# Fitting a nanobody to the helical face of a YdhG-like protein

A surface that mixes acidic and greasy side chains poses a chemical problem: a binder must cover the hydrocarbon without stranding charges away from water. The target here, a YdhG-like domain-containing protein from the Bacteroidota/Chlorobiota group, offers such a surface, built mostly from helices. Every structure, gain and loss described below is a computational estimate rather than a measurement.

Target sequence: MDAVEAYILDLEEPQRSILEYLHQLLLSHPEVTCQIRYKIPFYSRKKWVCYTNPREGGIELAFIQGAELSNEQGLLQARGRKMVTGVVFQSVGDIPEAALLEVIQEALLLDEVAPYNGPKRKKRKR

Starting nanobody: EVQLVESGGGLVQAGDSLRLSCTASGRTLSIYAIAWFRQAPGKEREFVSVIYKLRGTTDYADSVRGRFSISADSAKNTVYLQMNSLKPEDTAVYYCAVNVRPSLRPLLSPSDYQHWGQGTQVTVSS

Predicted structure:
Amino acid sequence: MDAVEAYILDLEEPQRSILEYLHQLLLSHPEVTCQIRYKIPFYSRKKWVCYTNPREGGIELAFIQGAELSNEQGLLQARGRKMVTGVVFQSVGDIPEAALLEVIQEALLLDEVAPYNGPKRKKRKR
Amino acid sequence: EVQLVESGGGLVQAGDSLRLSCTASGRTLSIYAIAWFRQAPGKEREFVSVIYKLRGTTDYADSVRGRFSISADSAKNTVYLQMNSLKPEDTAVYYCAVNVRPSLRPLLSPSDYQHWGQGTQVTVSS
């Protein structure tokens, strides 16, 4: 069993159903992959795009470059963060499928076209 | 790019049991749901059963509920349809289908599924 799938199946409802949908919707996009980082699912294509995290009894979908997204759908909130914005779903019925898909597609386009700072390796701190 | 191969069809008598198999290959990580549909001569393709890959939740058409059981072996990317108490009305070509574009609506229509197997004939004589 994949580590991300195990994470999802260990959640209680409604979080499990919400995350199952979000997970598969994100993976339906070409070259999107997922891995557990900081004990939660992170999604990437070129760079890190978004993550999902239990919050307030639901699931937050948070976009790492969220402040640079248009937010024309009005779904995303910063919640005190400078760059990250996200949305919390309390149930599968709360999910606005078409609007969410637009946000995801914009985030993937941003990932493709965002400025590249060059191939610098991060220095690791001990 | 999911490929599906069904097997297990045949000729049986009313009251008998039969097990169908559907094996998926290719981009199987993108599969959200796997379903069985059937098509009798002169009729439209109709929903039989669905299993949602990650949660294992199942649903059935009313005409087969209690007689048919859908299950999955994730390690083999294989879905089974156990058909018990078969009736002549169950005679049809049975198709396996996969959904790779998640939706929160029930996935009961052929248009909800993007990849299809070749079909396997089930014939139930009286």
């Amino acid at each position: 069993m994949d580590a991300v799938e195990a994470y999802i199946l260990d959640l209680e409802e409604p979080q499990r159903s919400i995350l199952e949908y979000l997970h598969q919707l994100l993976l339906s996009h070409p070259e999107v992959t997922c891995q557990i980082r900081y004990k939660i699912p992170f999604y990437s294509r070129k760079k890190w795009v978004c993550y999902t995290n239990p919050r307030e009894g639901g699931i937050e979908l948070a976009f790492i470059q969220g402040a640079e997204l248009s937010n024309e759908q009005g779904l995303l909130q910063a919640r005190g963060r400078k760059m990250v914005t996200g949305v919390v779903f309390q149930s599968v019925g709360d999910i606005p499928e078409a609007a969410l898909l637009e946000v995801i597609q914009e985030a993937l386009l941003l990932d493709e076209v965002a400025p590249y700072n060059g191939p610098k390796r991060k220095k690791r701190k001990r | 790019e999911v490929q599906l191969v069904e097997s297990g069809g045949g000729l049986v008598q009313a009251g008998d049991s039969l097990r169908l198999s559907c094996t998926a290959s290719g981009r199987t990580l993108s599969i959200y749901a796997i379903a069985w549909f059937r098509q009798a001569p002169g009729k439209e393709r109709e929903f039989v059963s669905v299993i949602y890959k990650l949660r294992g939740t199942t649903d059935y058409a009313d005409s087969v509920r209690g007689r048919f059981s859908i299950s999955a072996d994730s390690a083999k990317n294989t879905v089974y349809l156990q058909m018990n108490s078969l009736k002549p009305e169950d005679t049809a070509v049975y198709y396996c289908a996969v959904n790779v574009r998640p939706s929160l609506r029930p996935l009961l229509s052929p248009s909800d599924y993007q990849h299809w197997g070749q079909g396997t004939q089930v014939t139930v004589s009286s």

Numbering is sequential along each chain, with no antibody scheme applied. In the starting model, the nanobody reached the target with all three of its binding loops, CDR1 to CDR3. Each variant was built on and compared with the reference, the best design up to that point.

## 1. V100T and P102G

Predicted binding strength for the V100T/P102G variant was lower than for the reference. In CDR3, Val100 had only grazed the target's Ser28, while Pro102 rested against its Tyr21, Gln24 and Leu25. The variant could not be placed reliably, so its contacts were unknown. Glycine removes proline's ring and loosens the backbone, a plausible cost, though threonine's added polarity may also have mattered.

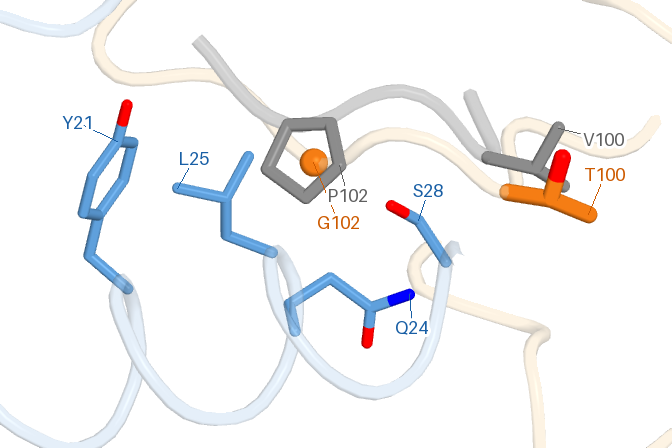
P102G and V100T near the target's Tyr21, Gln24, Leu25 and Ser28, with old side chains gray, new ones orange and target residues blue. These views use one predicted model apiece and draw its polar contacts as dashes; only those that persist from model to model count as bonds in the text.

## 2. L29F and V100I

For binding to the target, L29F with V100I was predicted to be harmful. Leu29 in CDR1 had brushed the target's Gln24 and Leu27, and Val100 its Ser28. Both mutations added hydrophobic bulk at lightly engaged positions, but no dependable model of the complex emerged. The old contacts did not explain the loss.

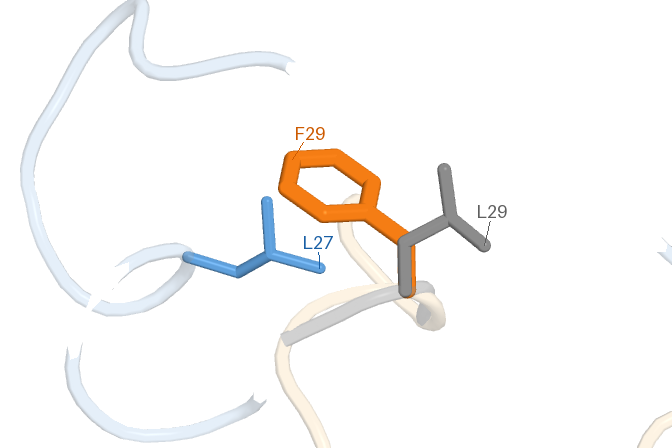
L29F beside the target's Leu27, with the variant overlaid on the reference pose.

## 3. R55K

Carrying R55K, the binder was severely impaired in modelled binding relative to the reference. Arg55 in CDR2 had formed salt bridges with the target's Glu13 and Glu20 and a hydrogen bond to Ser17, despite the like charge of nearby Arg16. It also lay against Glu20 and shared a backbone hydrogen bond with it.

Lysine kept the charge, yet its binding position was uncertain. Positive charge alone was evidently insufficient, perhaps because a compact amine cannot reproduce the contacts of arginine's broad, flat guanidinium group.

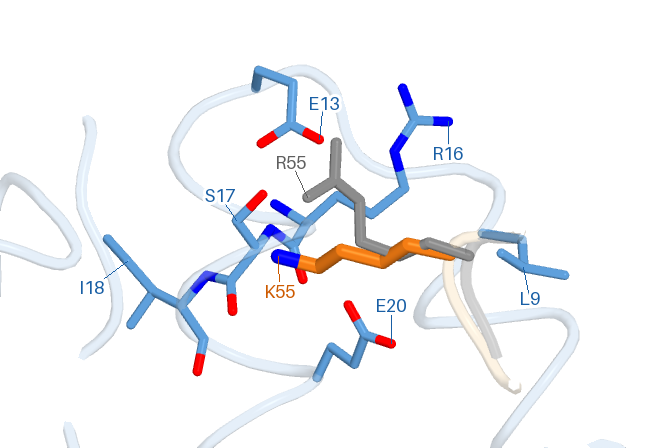
R55K overlaid on the reference pose, near the target's Glu13, Arg16, Ser17 and Glu20.

## 4. L54V

Put simply, L54V was expected to make this binder stick to the target much less tightly. Leu54 in CDR2 had nestled among the target's Glu5, Ile8, Leu9 and Glu20. No trustworthy pose was found with valine. Being one carbon smaller, it probably could not fill this partly greasy patch.

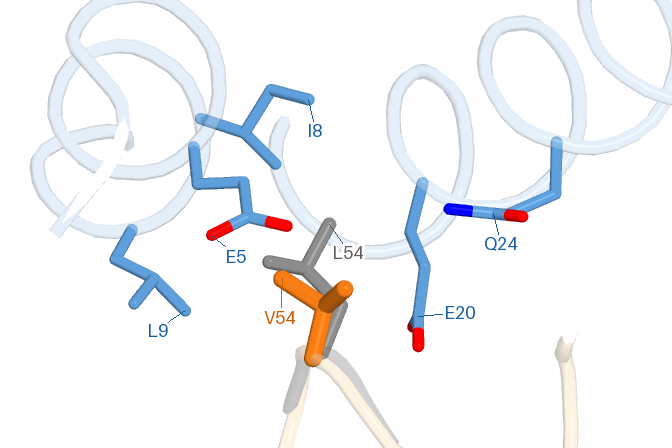
L54V overlaid on the reference pose, among the target's Glu5, Ile8, Leu9 and Glu20.

## 5. R55T

Computed binding strength for the R55T variant was lower than for the reference. Threonine is too short and lacks the charge to recreate Arg55's salt bridges to the target's Glu13 and Glu20, and its placement was unresolved. The penalty was milder than with lysine, so lost charge could not be the whole explanation at this position.

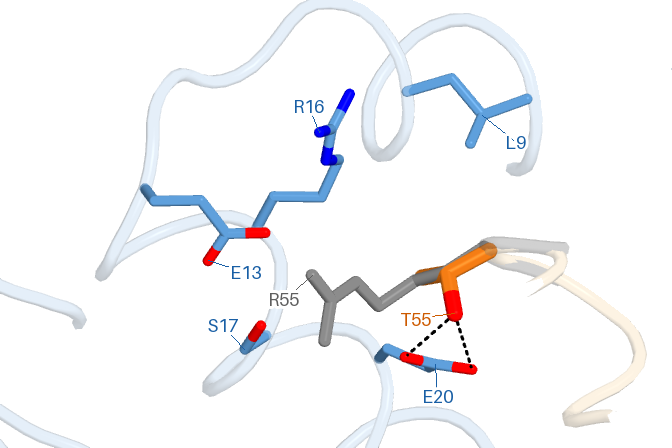
R55T near the target's Glu13, Arg16, Ser17 and Glu20.

## 6. S30T and S103M

S30T with S103M was predicted to be very harmful to binding. Ser30 in CDR1 had skimmed the target's Gln24, and Ser103 in CDR3 its Tyr21 and Glu97. The variant gave no reliable complex. Larger side chains may have crowded the interface or altered the loops, but neither mutation was tested alone.

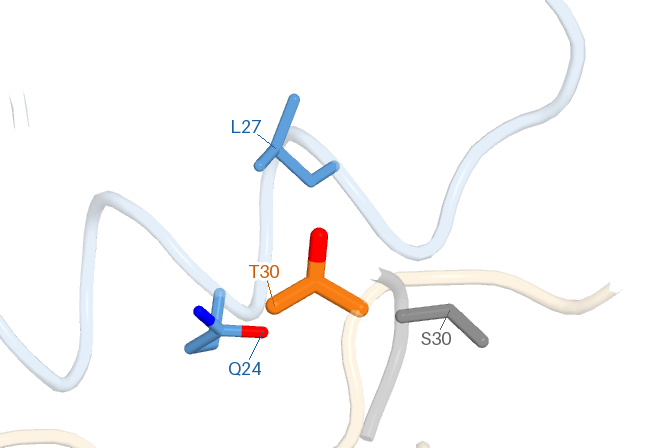
S30T overlaid on the reference pose, beside the target's Gln24 and Leu27.

## 7. L29I and P102H

Carrying L29I and P102H, the binder fell far below the reference in predicted binding. Leu29 had made only glancing contacts, whereas Pro102 had sat against the target's Tyr21, Gln24 and Leu25. The new arrangement could not be established. Both variants lacking Pro102 had now lost ground, suggesting that its compact ring suited this surface, although each carried a second mutation.

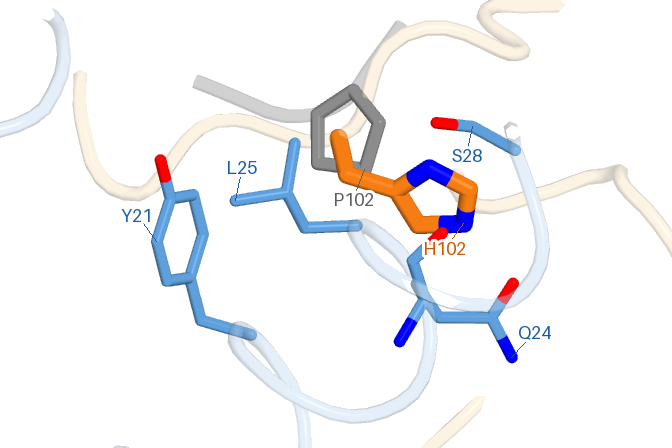
P102H overlaid on the reference pose, near the target's Tyr21, Gln24, Leu25 and Ser28.

## 8. K53R

K53R was expected to make the binder stick to the target more tightly. Lys53 in CDR2 had scarcely reached the target's Glu5, but Arg53 formed a salt bridge with it. Arginine's extra reach and multiple hydrogen-bond donors probably allowed this pairing without any change in net charge. This variant became the reference.

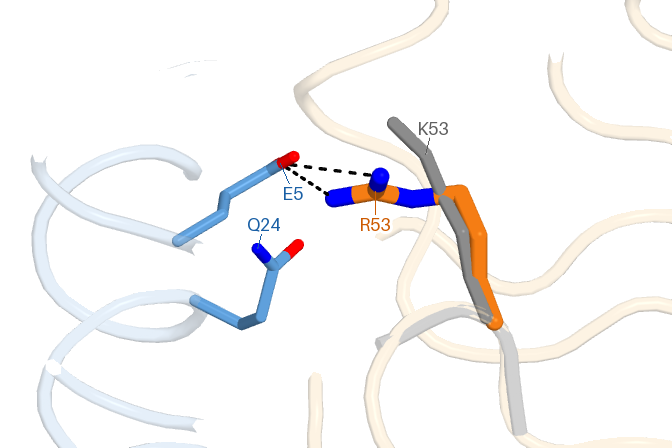
K53R beside the target's Glu5 and Gln24.

## 9. S30Q, I31V and R55N

Modelled binding strength for the S30Q/I31V/R55N variant was far lower than for the new reference. Ser30 and Ile31 in CDR1 had lightly touched the target's Gln24. Arg55 had held its Glu20 through a salt bridge, close packing and a backbone hydrogen bond. Neutral asparagine could not supply that salt bridge, but with three mutations and no settled pose, the cause remained open.

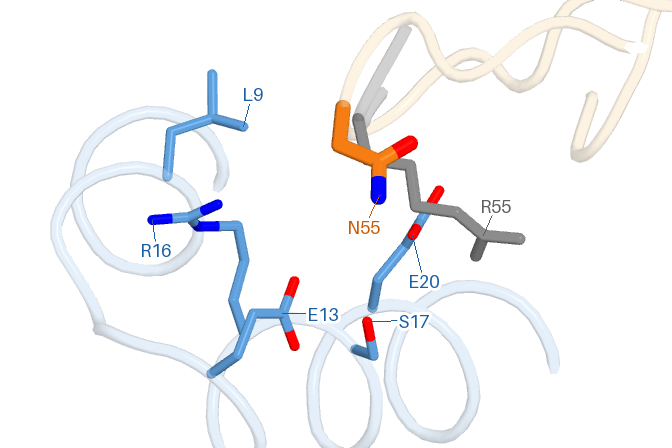
R55N overlaid on the reference pose, near the target's Arg16, Ser17 and Glu20.

## 10. I31M, Y32R and R55Y

For binding to the target, I31M, Y32R and R55Y together were computed to be strongly detrimental. The mutations replaced a marginal contact at Ile31, the Tyr32 ring lying against the target's Gln24, and the Arg55 that paired with its Glu20. The variant's position on the target was unclear. Exchanging an aromatic ring for a charge at one site, and the reverse at another, may have mismatched both.

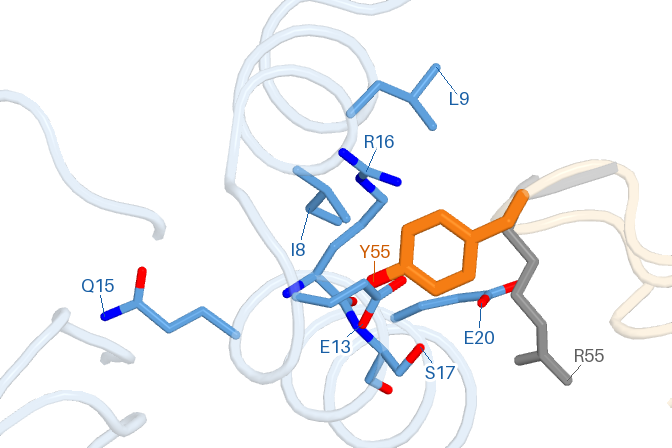
R55Y overlaid on the reference pose, near the target's Leu9, Arg16, Ser17 and Glu20.

## 11. L54I and R55Y

Carrying L54I and R55Y, the binder was greatly impaired in predicted binding. Leu54 had covered the patch around the target's Ile8 and Leu9, with Arg55 alongside on Glu20. No credible pose showed what replaced these contacts. Isoleucine preserved leucine's size and greasiness, so the bulky tyrosine, shared with the previous variant, was the likelier culprit.

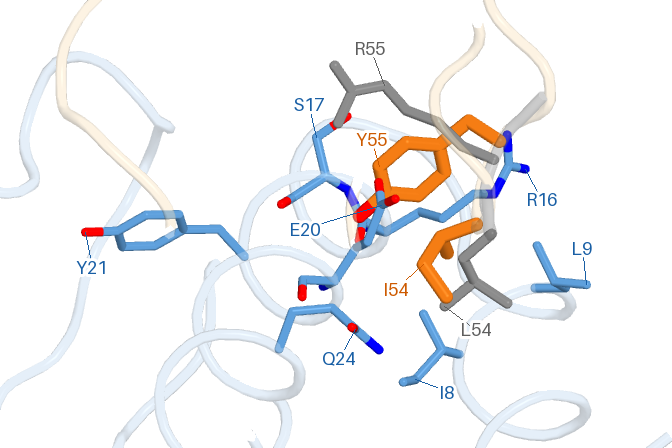
R55Y and L54I overlaid on the reference pose, near the target's Ile8, Leu9, Arg16 and Glu20.

## 12. S30A and R55V

In the model, S30A with R55V made this binder stick to the target more tightly. Ala30 grazed the target's Gln24 just as serine had. Val55 still leaned on the target's Glu20 but lost the salt bridge and backbone hydrogen bond.

These contacts did not explain the gain, and neither mutation could be credited alone. They did show that arginine at position 55 was dispensable in this setting. Both mutations entered the reference.

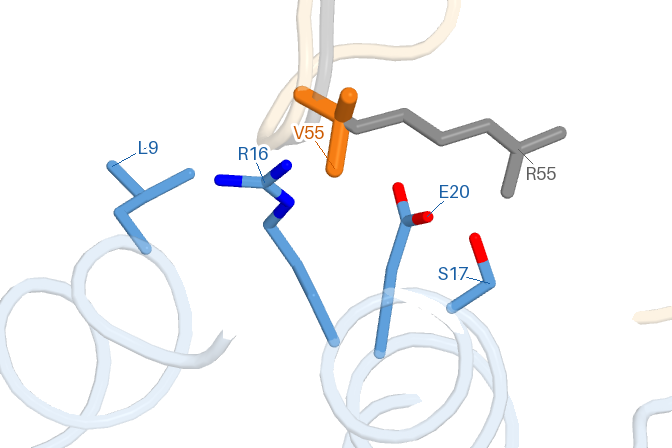
R55V near the target's Leu9, Arg16, Ser17 and Glu20.

## 13. L29R, L54I and V55R

Predicted binding strength for the L29R/L54I/V55R variant was far higher than for the reference. Leu29 had merely brushed the target's Glu5, Gln24 and Leu27. Arg29 instead made a salt bridge with its Asp2 and a backbone hydrogen bond with Gln24. Ile54 kept leucine's contacts with the target's Glu5, Ile8, Leu9 and Glu20 and added Gln24. Arg55 restored the salt bridge to Glu20, while the unchanged Arg53 gained a hydrogen bond to Gln24.

Three arginines now met three acidic target residues around a hydrophobic contact. That complementarity plausibly explained the gain, though individual shares were unknown. All three mutations were carried forward.

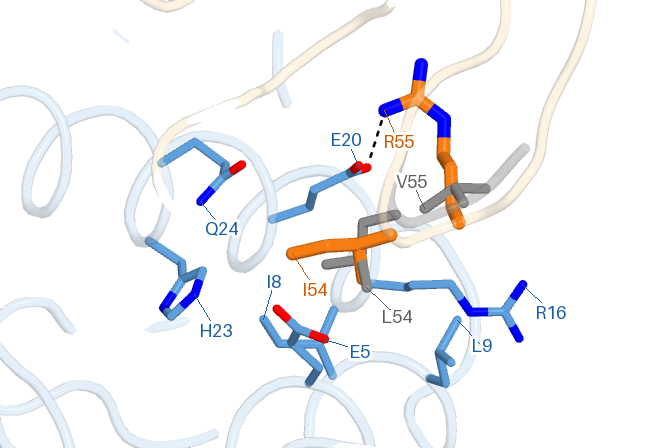
L54I and V55R among the target's Glu5, Ile8, Leu9, Glu20 and Gln24.

## 14. R27I, R55Y and L104F

R27I, R55Y and L104F together were predicted to be very damaging to binding. Arg27 in CDR1 had hydrogen-bonded to the backbone of the target's Leu27 and Val32, which an isoleucine side chain cannot do. Tyrosine again removed Arg55's salt bridge. Leu104 in CDR3 had fitted among the target's Tyr21, Val92, Ile95 and Glu97, where phenylalanine may have been too large. Without a reliable pose, these possible costs could not be separated.

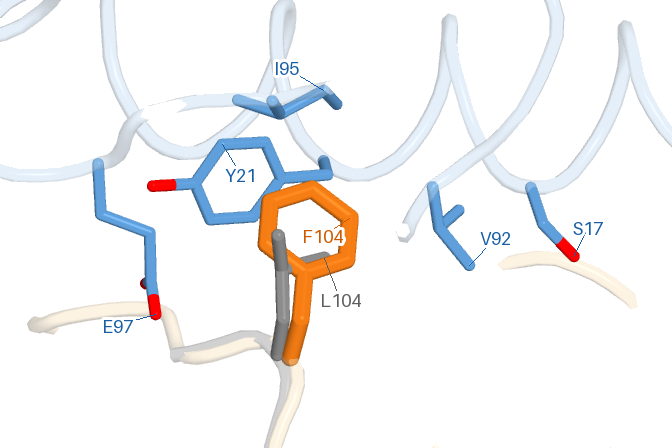
L104F overlaid on the reference pose, among the target's Tyr21, Val92, Ile95 and Glu97.

## 15. Y32H, R53Y and L104F

Carrying Y32H, R53Y and L104F, the binder was much weaker than the reference in computed binding. Tyr32 had lain against the target's Glu20 and Gln24, and histidine offered a smaller ring. Arg53 had paired with the target's Glu5 and hydrogen-bonded to Gln24, and tyrosine removed its charge. Phenylalanine again replaced the well-seated Leu104. The pose was uncertain, and any of these changes could have contributed.

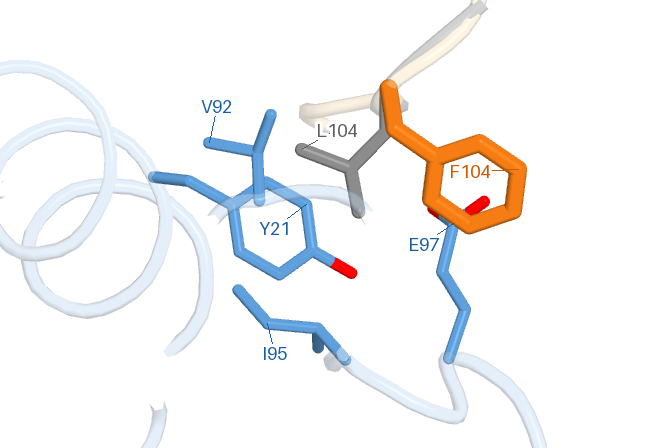
L104F overlaid on the reference pose, near the target's Tyr21, Val92, Ile95 and Glu97.

## What this target wants from a binder

The best design was variant 13, which differed from the start by L29R, S30A, K53R and L54I. It was predicted to bind far better than the starting nanobody, and its interface was modelled with confidence.

Final nanobody: EVQLVESGGGLVQAGDSLRLSCTASGRTRAIYAIAWFRQAPGKEREFVSVIYRIRGTTDYADSVRGRFSISADSAKNTVYLQMNSLKPEDTAVYYCAVNVRPSLRPLLSPSDYQHWGQGTQVTVSS

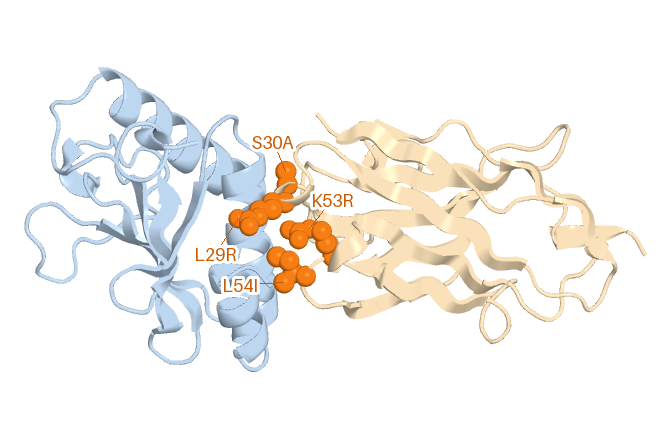
The final complex, with the target pale blue, the binder pale orange and side chains that differ from the start shown as orange spheres.

The predictions favored arginines at binder positions 29, 53 and 55, facing the target's Asp2, Glu5 and Glu20, respectively. Only K53R was isolated as a gain, and position 55 also accepted valine in a variant carrying S30A. The binder's Arg27 added hydrogen bonds to the target backbone.

For close packing, the models favored isoleucine or leucine at position 54 against the target's Ile8 and Leu9, and Tyr32 against its Glu20 and Gln24. In CDR3, they favored keeping Pro102 against the target's Tyr21, Gln24 and Leu25, and Leu104 among its Tyr21, Val92 and Ile95, with a backbone hydrogen bond to Glu97.

The clearest changes to avoid, judged by predicted binding, were valine at 54 and lysine or threonine at 55. Tyrosine at 55, phenylalanine at 104, larger residues at 30 and replacements for Pro102 also fared poorly, though only in combination with other mutations.